# Design review: a minibinder against a DinB family protein

The target was a DinB family protein from Bacillaceae.

Target sequence: MQIFDYHLWANKLVLKHLKELPGEVRFQEVQSVFPTIYDTIFHMYQVDYVWLRVLKGDSFDSIIQSVTRLQDEKLERSLEKLEQNYLQLSAEYRDFIDGHENLNAITTIHHPSYGTLKASYFELLQHVVNHGTYHRGNITAILRQQGYKGTQTDYVFYLYQIQK

Starting binder sequence: GRRRNYTADELEEMLLEIVEEAGSVEELARLLEEFARERGLEGTFESVARRFAGRTDNSAKIRILKYFAAYVLIFNEDLYVATMRVIRRLQ

Backbone model:
Amino acid sequence: MQIFDYHLWANKLVLKHLKELPGEVRFQEVQSVFPTIYDTIFHMYQVDYVWLRVLKGDSFDSIIQSVTRLQDEKLERSLEKLEQNYLQLSAEYRDFIDGHENLNAITTIHHPSYGTLKASYFELLQHVVNHGTYHRGNITAILRQQGYKGTQTDYVFYLYQIQK
Amino acid sequence: GRRRNYTADELEEMLLEIVEEAGSVEELARLLEEFARERGLEGTFESVARRFAGRTDNSAKIRILKYFAAYVLIFNEDLYVATMRVIRRLQ
Repeated sequence: MQIFDYHLWANKLVLKHLKELPGEVRFQEVQSVFPTIYDTIFHMYQVDYVWLRVLKGDSFDSIIQSVTRLQDEKLERSLEKLEQNYLQLSAEYRDFIDGHENLNAITTIHHPSYGTLKASYFELLQHVVNHGTYHRGNITAILRQQGYKGTQTDYVFYLYQIQK
Repeated sequence: GRRRNYTADELEEMLLEIVEEAGSVEELARLLEEFARERGLEGTFESVARRFAGRTDNSAKIRILKYFAAYVLIFNEDLYVATMRVIRRLQ
């Protein structure tokens, strides 16, 4: 799934760029939904983590425990640890995608209160990609408020890279 | 007409009022269901609330709120943030 490979590439590029900037940049508070770049990146990781557990059919109680644990891990304020965790999650997503012969197959996900959703694996993975793209835009806006350029993660730049 | 684009700050204050008004875990669950429905999230917490039936303490309310946060995490980000802020204020 090429668009998901893009998502993983774009996230790596943002994390690499942030590591090259002064350490205060990722923790500078701004007026946004998430007050810092670190909070924004951590949210992206958390949502990607939860979606993989949902796609694998993990119980809702298990997912709630993961949400709580991830909030405790956020308090470590370590971009390096977050990057390592995100790379591991990226490998798990690749294994999941490669393990499915037909991403257009319909899966059923169950929410304890919202009930049943029937959607293809492809549609749910596309949502993960869209959510990540949205928040990378938010990170660009926060970087610009601080006088820095955003990371160049437009899809066309990925196409140039894989052409090589 | 009613605003549909509430900020996380505005949602936090609305949720805090709901928690303060709820006289029981069951009432909190019902109010949270209604609050989510107004934002396009249909569902019920009935099974979760039943596990804590009769409790009125903040610990039980925090458990319901944690379930609510996990619900909305992948469906409404502003509501997730607001819910987690309320949980932190109650702890």

All structures and changes in binding described here were computed predictions, not measurements.

## Binder loops and the target's H111–Y114 segment

Step 1 made F45S at a binder loop position that had no consistent contact with the target. Predicted binding was essentially unchanged. The serine did not engage the target either, which probably explained the indifference, and the starting design remained the parent sequence.

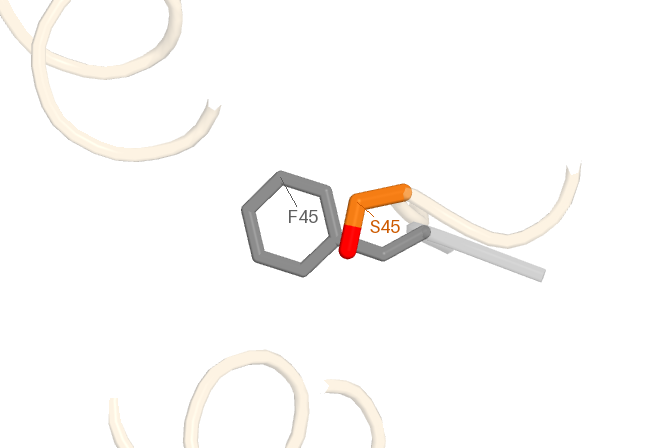
F45S, with the old binder laid onto the new pose and no target residue near enough to draw; close-ups show old side chains in gray, new ones in orange and target residues in blue. These views use one predicted model apiece and draw its polar contacts as dashes; the description keeps to bonds found in a majority of the models.

Step 2, F75G, removed a binder loop ring that lay against target H111 and Y114. The variant ranked better and became the parent sequence. G75 only grazed Y114, while binder I74 gained contact with target H111 and binder Y67 with target Q65. Less bulk, or a more flexible backbone, may have let the neighboring residues settle against the target.

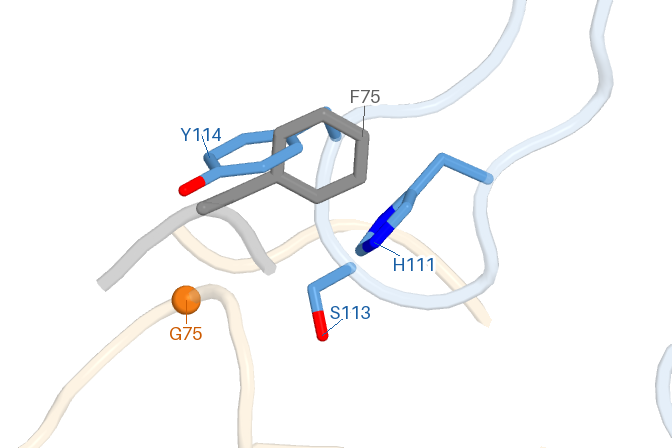
F75G beside target H111, S113 and Y114.

## Binder helix 4 and the turn into helix 5

Step 3 paired two helix 4 mutations, K66R/L73A. Binder K66 had touched target T68 and formed a salt bridge with D72, while binder L73 rested on target Q46, V47 and V67. The pair was predicted to weaken binding greatly and was dropped. No reliable bound structure emerged. Arginine keeps the positive charge whereas alanine gives up hydrophobic surface, so L73A was the likelier cause, but neither mutation was tested alone.

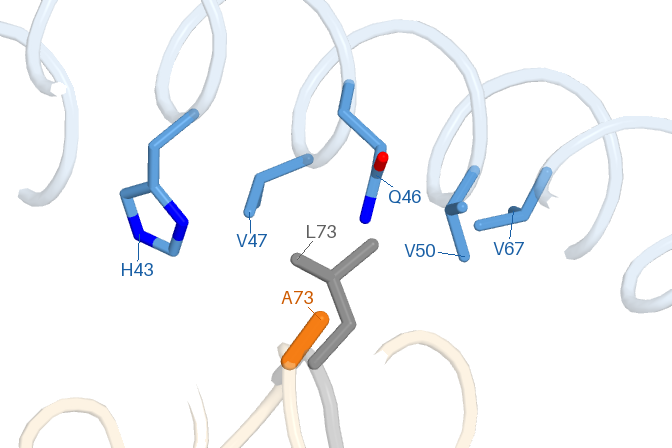
L73A with target H43, Q46, V47, V50 and V67.

In step 4, G75M placed a long side chain where the binder's glycine had just brushed target Y114. It ranked worse, so glycine stayed. The variant could not be placed confidently on the target. Since both methionine and phenylalanine trailed glycine, this loop position appeared to favor minimal bulk or glycine's backbone freedom.

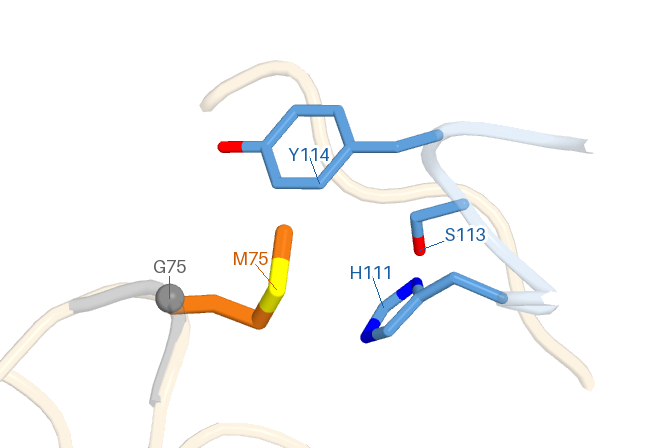
G75M near target H111, S113 and Y114.

Step 5, E77K, reversed a charge in binder helix 5, where the glutamate had lain against target H43 and hydrogen-bonded to H43 and H135. Weaker binding was predicted, and the mutation was discarded. The lysine's contacts were uncertain, but its charged amine cannot accept hydrogen bonds as a carboxylate does and may have suited the histidines poorly.

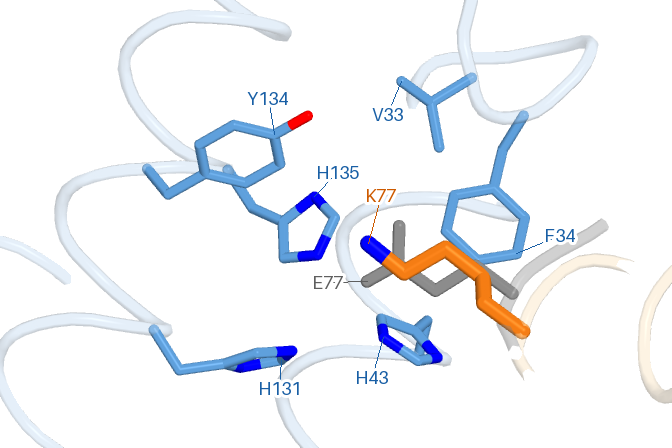
E77K among target V33, F34, H43, H131, Y134 and H135.

Step 6 tried L73Y at the binder leucine that sat against target Q46, V47 and V67. This ranked far worse, and leucine was retained. The model gave no dependable pose. A plausible reading, consistent with step 3, was that the valine-lined patch suited a medium aliphatic side chain, with tyrosine too bulky or polar and alanine possibly too small.

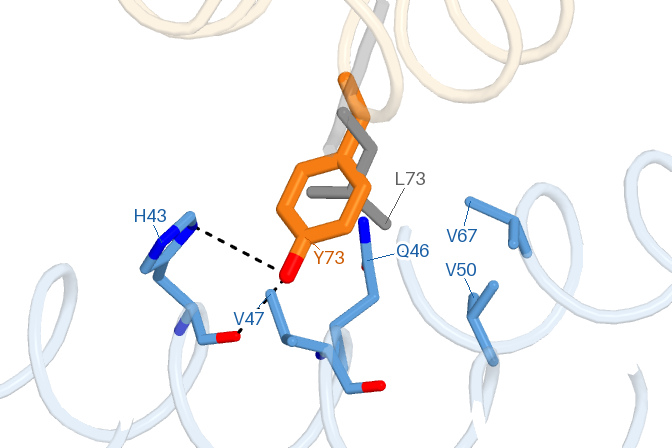
L73Y facing target Q46, V47, V50 and V67.

Step 7, E77P, replaced the binder glutamate that bonded to target H43 and H135. Predicted binding fell sharply, and the parent sequence stood. The bound arrangement was unresolved. Like lysine, proline removed the carboxylate, and its constrained backbone may also have distorted the start of helix 5.

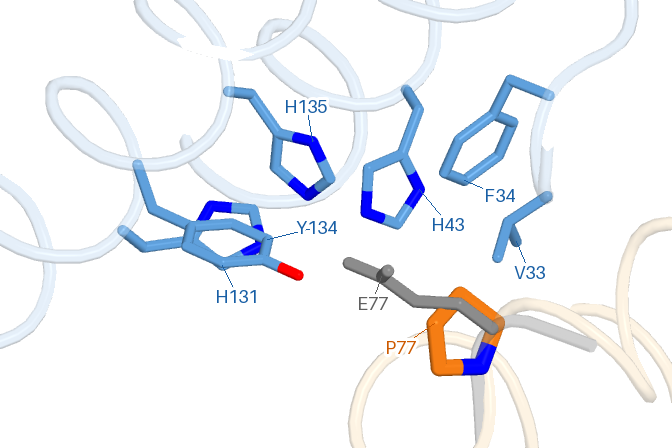
E77P laid onto the earlier design's pose, with target residues including F34, H43 and H135.

In step 8, A70G removed a methyl group in binder helix 4 that contacted target I64 and V67. The mutation was predicted to strengthen binding and was carried forward. G70 only skimmed target I64, V67 and Q71, but binder K66 now reached Q71 and binder N76 hydrogen-bonded to target Y114. The hydrogen bond between binder E42 and target S113 was rearranged, while binder Y71 lost target P112 and binder L73 lost target V67. Glycine usually destabilizes a helix, so a small repositioning of the binder may have outweighed that cost.

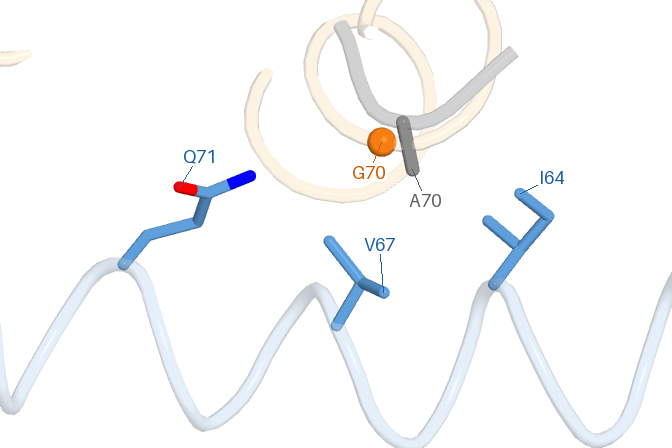
A70G opposite target I64, V67 and Q71.

## Around the target's P112–Y114 loop, and binder helix 3

Step 9 combined L41Q/G75F in the binder's loops. L41 had made glancing contact with target S113 and Y114, and G75 with Y114. The combination ranked far worse and was not kept. Its pose was too uncertain to interpret. Restoring phenylalanine probably contributed, given step 2, but this step could not divide the loss between the mutations.

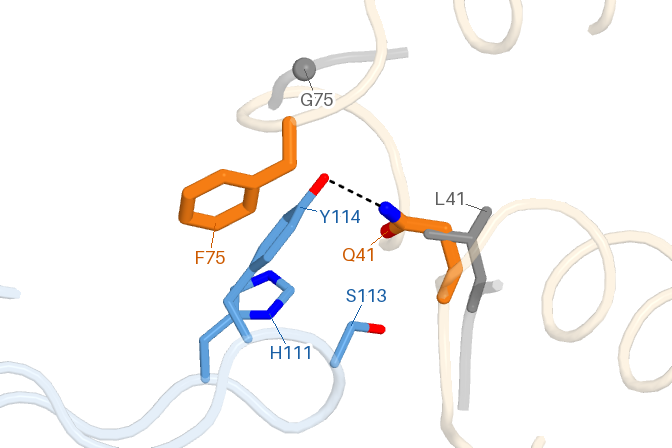
L41Q/G75F around target H111, S113 and Y114.

Step 10, I74A, shortened a binder loop residue whose side chain lay on target V47 and V50 and which had a backbone hydrogen bond with target Y114. Binding was predicted to be much weaker, so isoleucine stayed. No trustworthy complex was obtained. Alanine could in principle keep the backbone bond, which pointed to lost hydrophobic packing as the likely cause.

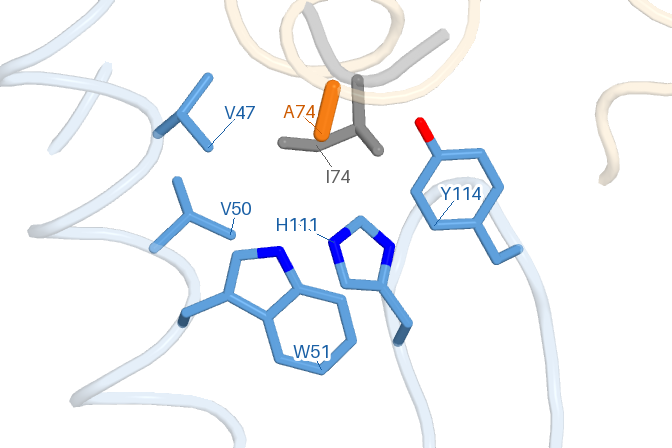
I74A with target V47, V50, W51, H111 and Y114.

Step 11 made E46R in binder helix 3, where the glutamate had no lasting contact with the target. It ranked better and joined the parent sequence. The arginine made no steady contact either, although binder R88 gained one with target L75. The contacts did not explain how the mutation helped.

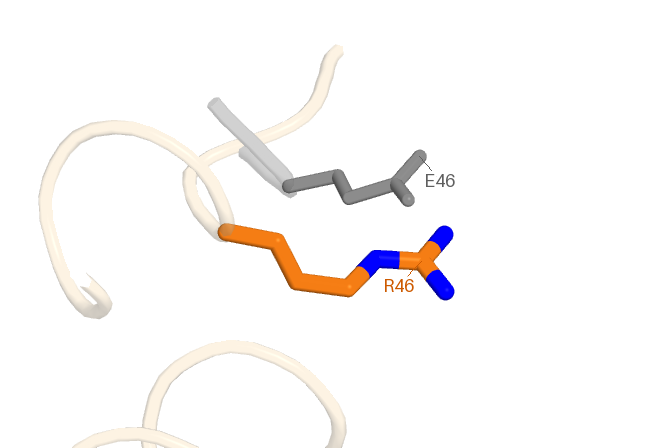
E46R, with no target residue close enough to be shown.

In step 12, L41I changed the branching of the binder loop leucine, which by then leaned on target Y114. The ranking hardly moved, and leucine was kept. I41 only brushed target S113. Binder E42 gained packing with S113 and binder Y71 with target I64, while the hydrogen bonds from Y71 to S113 and from binder N76 to Y114 disappeared. These gains and losses may have cancelled.

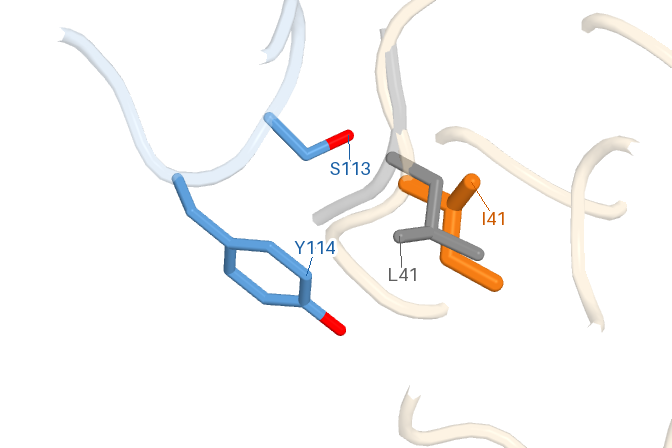
L41I next to target S113 and Y114.

Step 13 introduced E42Q/Y71F. Binder loop residue E42 had a backbone hydrogen bond with target S113, and Y71 in helix 4 touched target F60 and hydrogen-bonded to S113. Stronger binding was predicted, and both mutations were adopted. Q42 kept the backbone bond and added packing against target P112 and S113, while F71 stayed on F60 without the hydroxyl's bond. Either the added packing or the less polar ring could have helped.

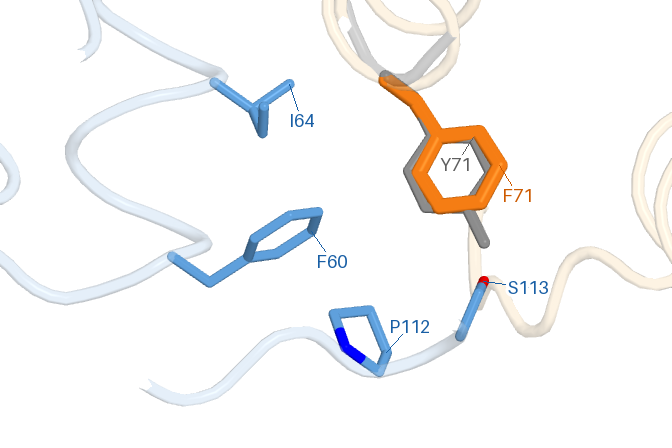
Y71F with target F60, I64, P112 and S113.

Step 14, Q42E, returned glutamate to the binder position where glutamine lay against target P112 and S113 and had a backbone bond with S113. It ranked about level with the parent sequence, which kept Q42. The backbone bond survived, the packing was lost, and binder R63 formed a salt bridge with target D72. Because this variant retained only Y71F from step 13, that mutation probably supplied most of the earlier gain.

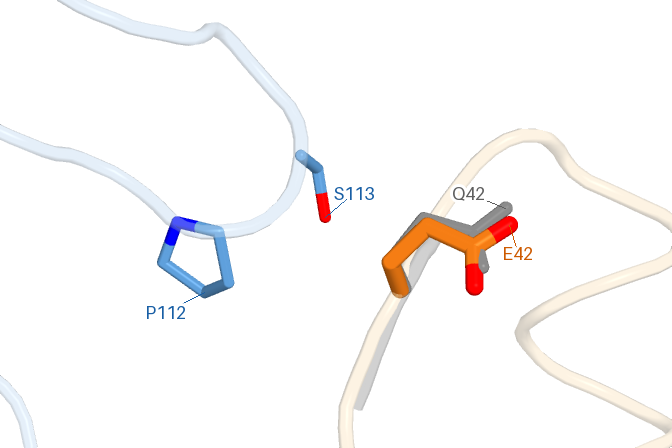
Q42E alongside target P112 and S113.

In step 15, N76D put a negative charge on the binder loop residue that hydrogen-bonded to target Y114. The mutation was predicted to weaken binding severely and was rejected. D76 held no steady contact, and binder I74 lost its backbone bond with Y114. Binder A69 and E77 also came away from target Q71 and V33, respectively. Aspartate lacks asparagine's side-chain hydrogen-bond donor, and either that or its charge may have unseated the loop.

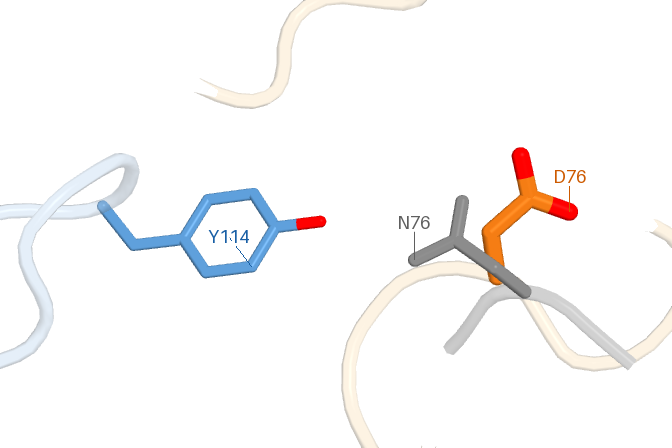
N76D and target Y114.

Step 16 made L41Q alone, replacing the binder leucine that rested on target Y114. The variant ranked far worse, leaving the parent sequence unchanged. Q41 contacted target S113 and hydrogen-bonded to Y114, but binder I74 and N76 lost their bonds with Y114, and binder A69 left target Q71. Renewed contacts from binder L73 to target V47, and from binder E77 to target H43 and H135, did not compensate. Glutamine may have competed for Y114, and it probably contributed to the loss in step 9 as well.

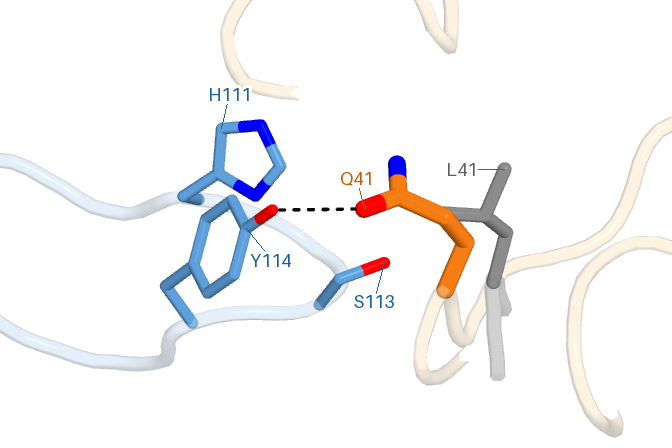
L41Q beside target H111, S113 and Y114.

## The interface as a whole

The best design came from step 13 and carried E42Q/E46R/A70G/Y71F/G75 in place of the starting residues, with G75 coming from F75G. It ranked far better than the starting design, and its interface was predicted with confidence.

Final binder sequence: GRRRNYTADELEEMLLEIVEEAGSVEELARLLEEFARERGLQGTFRSVARRFAGRTDNSAKIRILKYFAGFVLIGNEDLYVATMRVIRRLQ

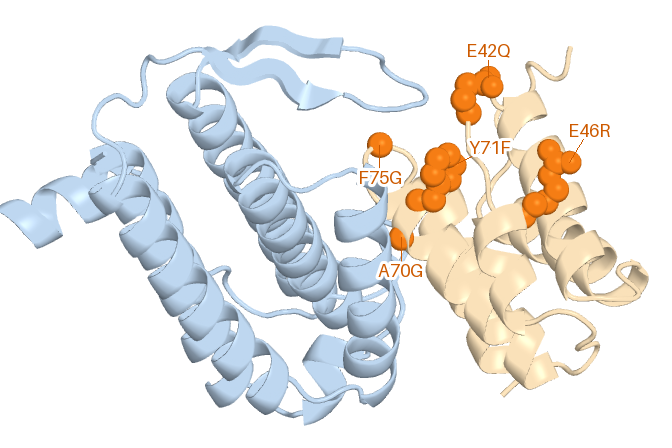
The final complex, with the target in pale blue, the binder in pale orange and side chains that differ from the start as orange spheres.

The predictions favored hydrophobic side chains against the target's helices: binder I74 on V47 and V50, L73 on Q46, and F71 on F60. Around target Y114, they favored an aliphatic residue at binder position 41, asparagine at 76 and glycine at 75. Glycine at 70 and arginine at 46 also helped, apparently indirectly, while positions 42 and 45 tolerated the alternatives tried.

Glutamate was preferred at binder position 77, although it ended up against target V33 and F34, so its earlier histidine bonds may not have been the whole reason. Binder K66 formed a salt bridge with target D72, and binder Y67, A69, Y80, V81, M84 and R88 completed the modelled interface, but none of these was varied alone.

The predictions argued against shortening binder I74, putting tyrosine or probably alanine at 73, adding bulk at 75, and placing lysine or proline at 77. They also disfavored aspartate at 76 and glutamine at 41, both of which cost the binder's 74–76 loop its hydrogen bonds with target Y114.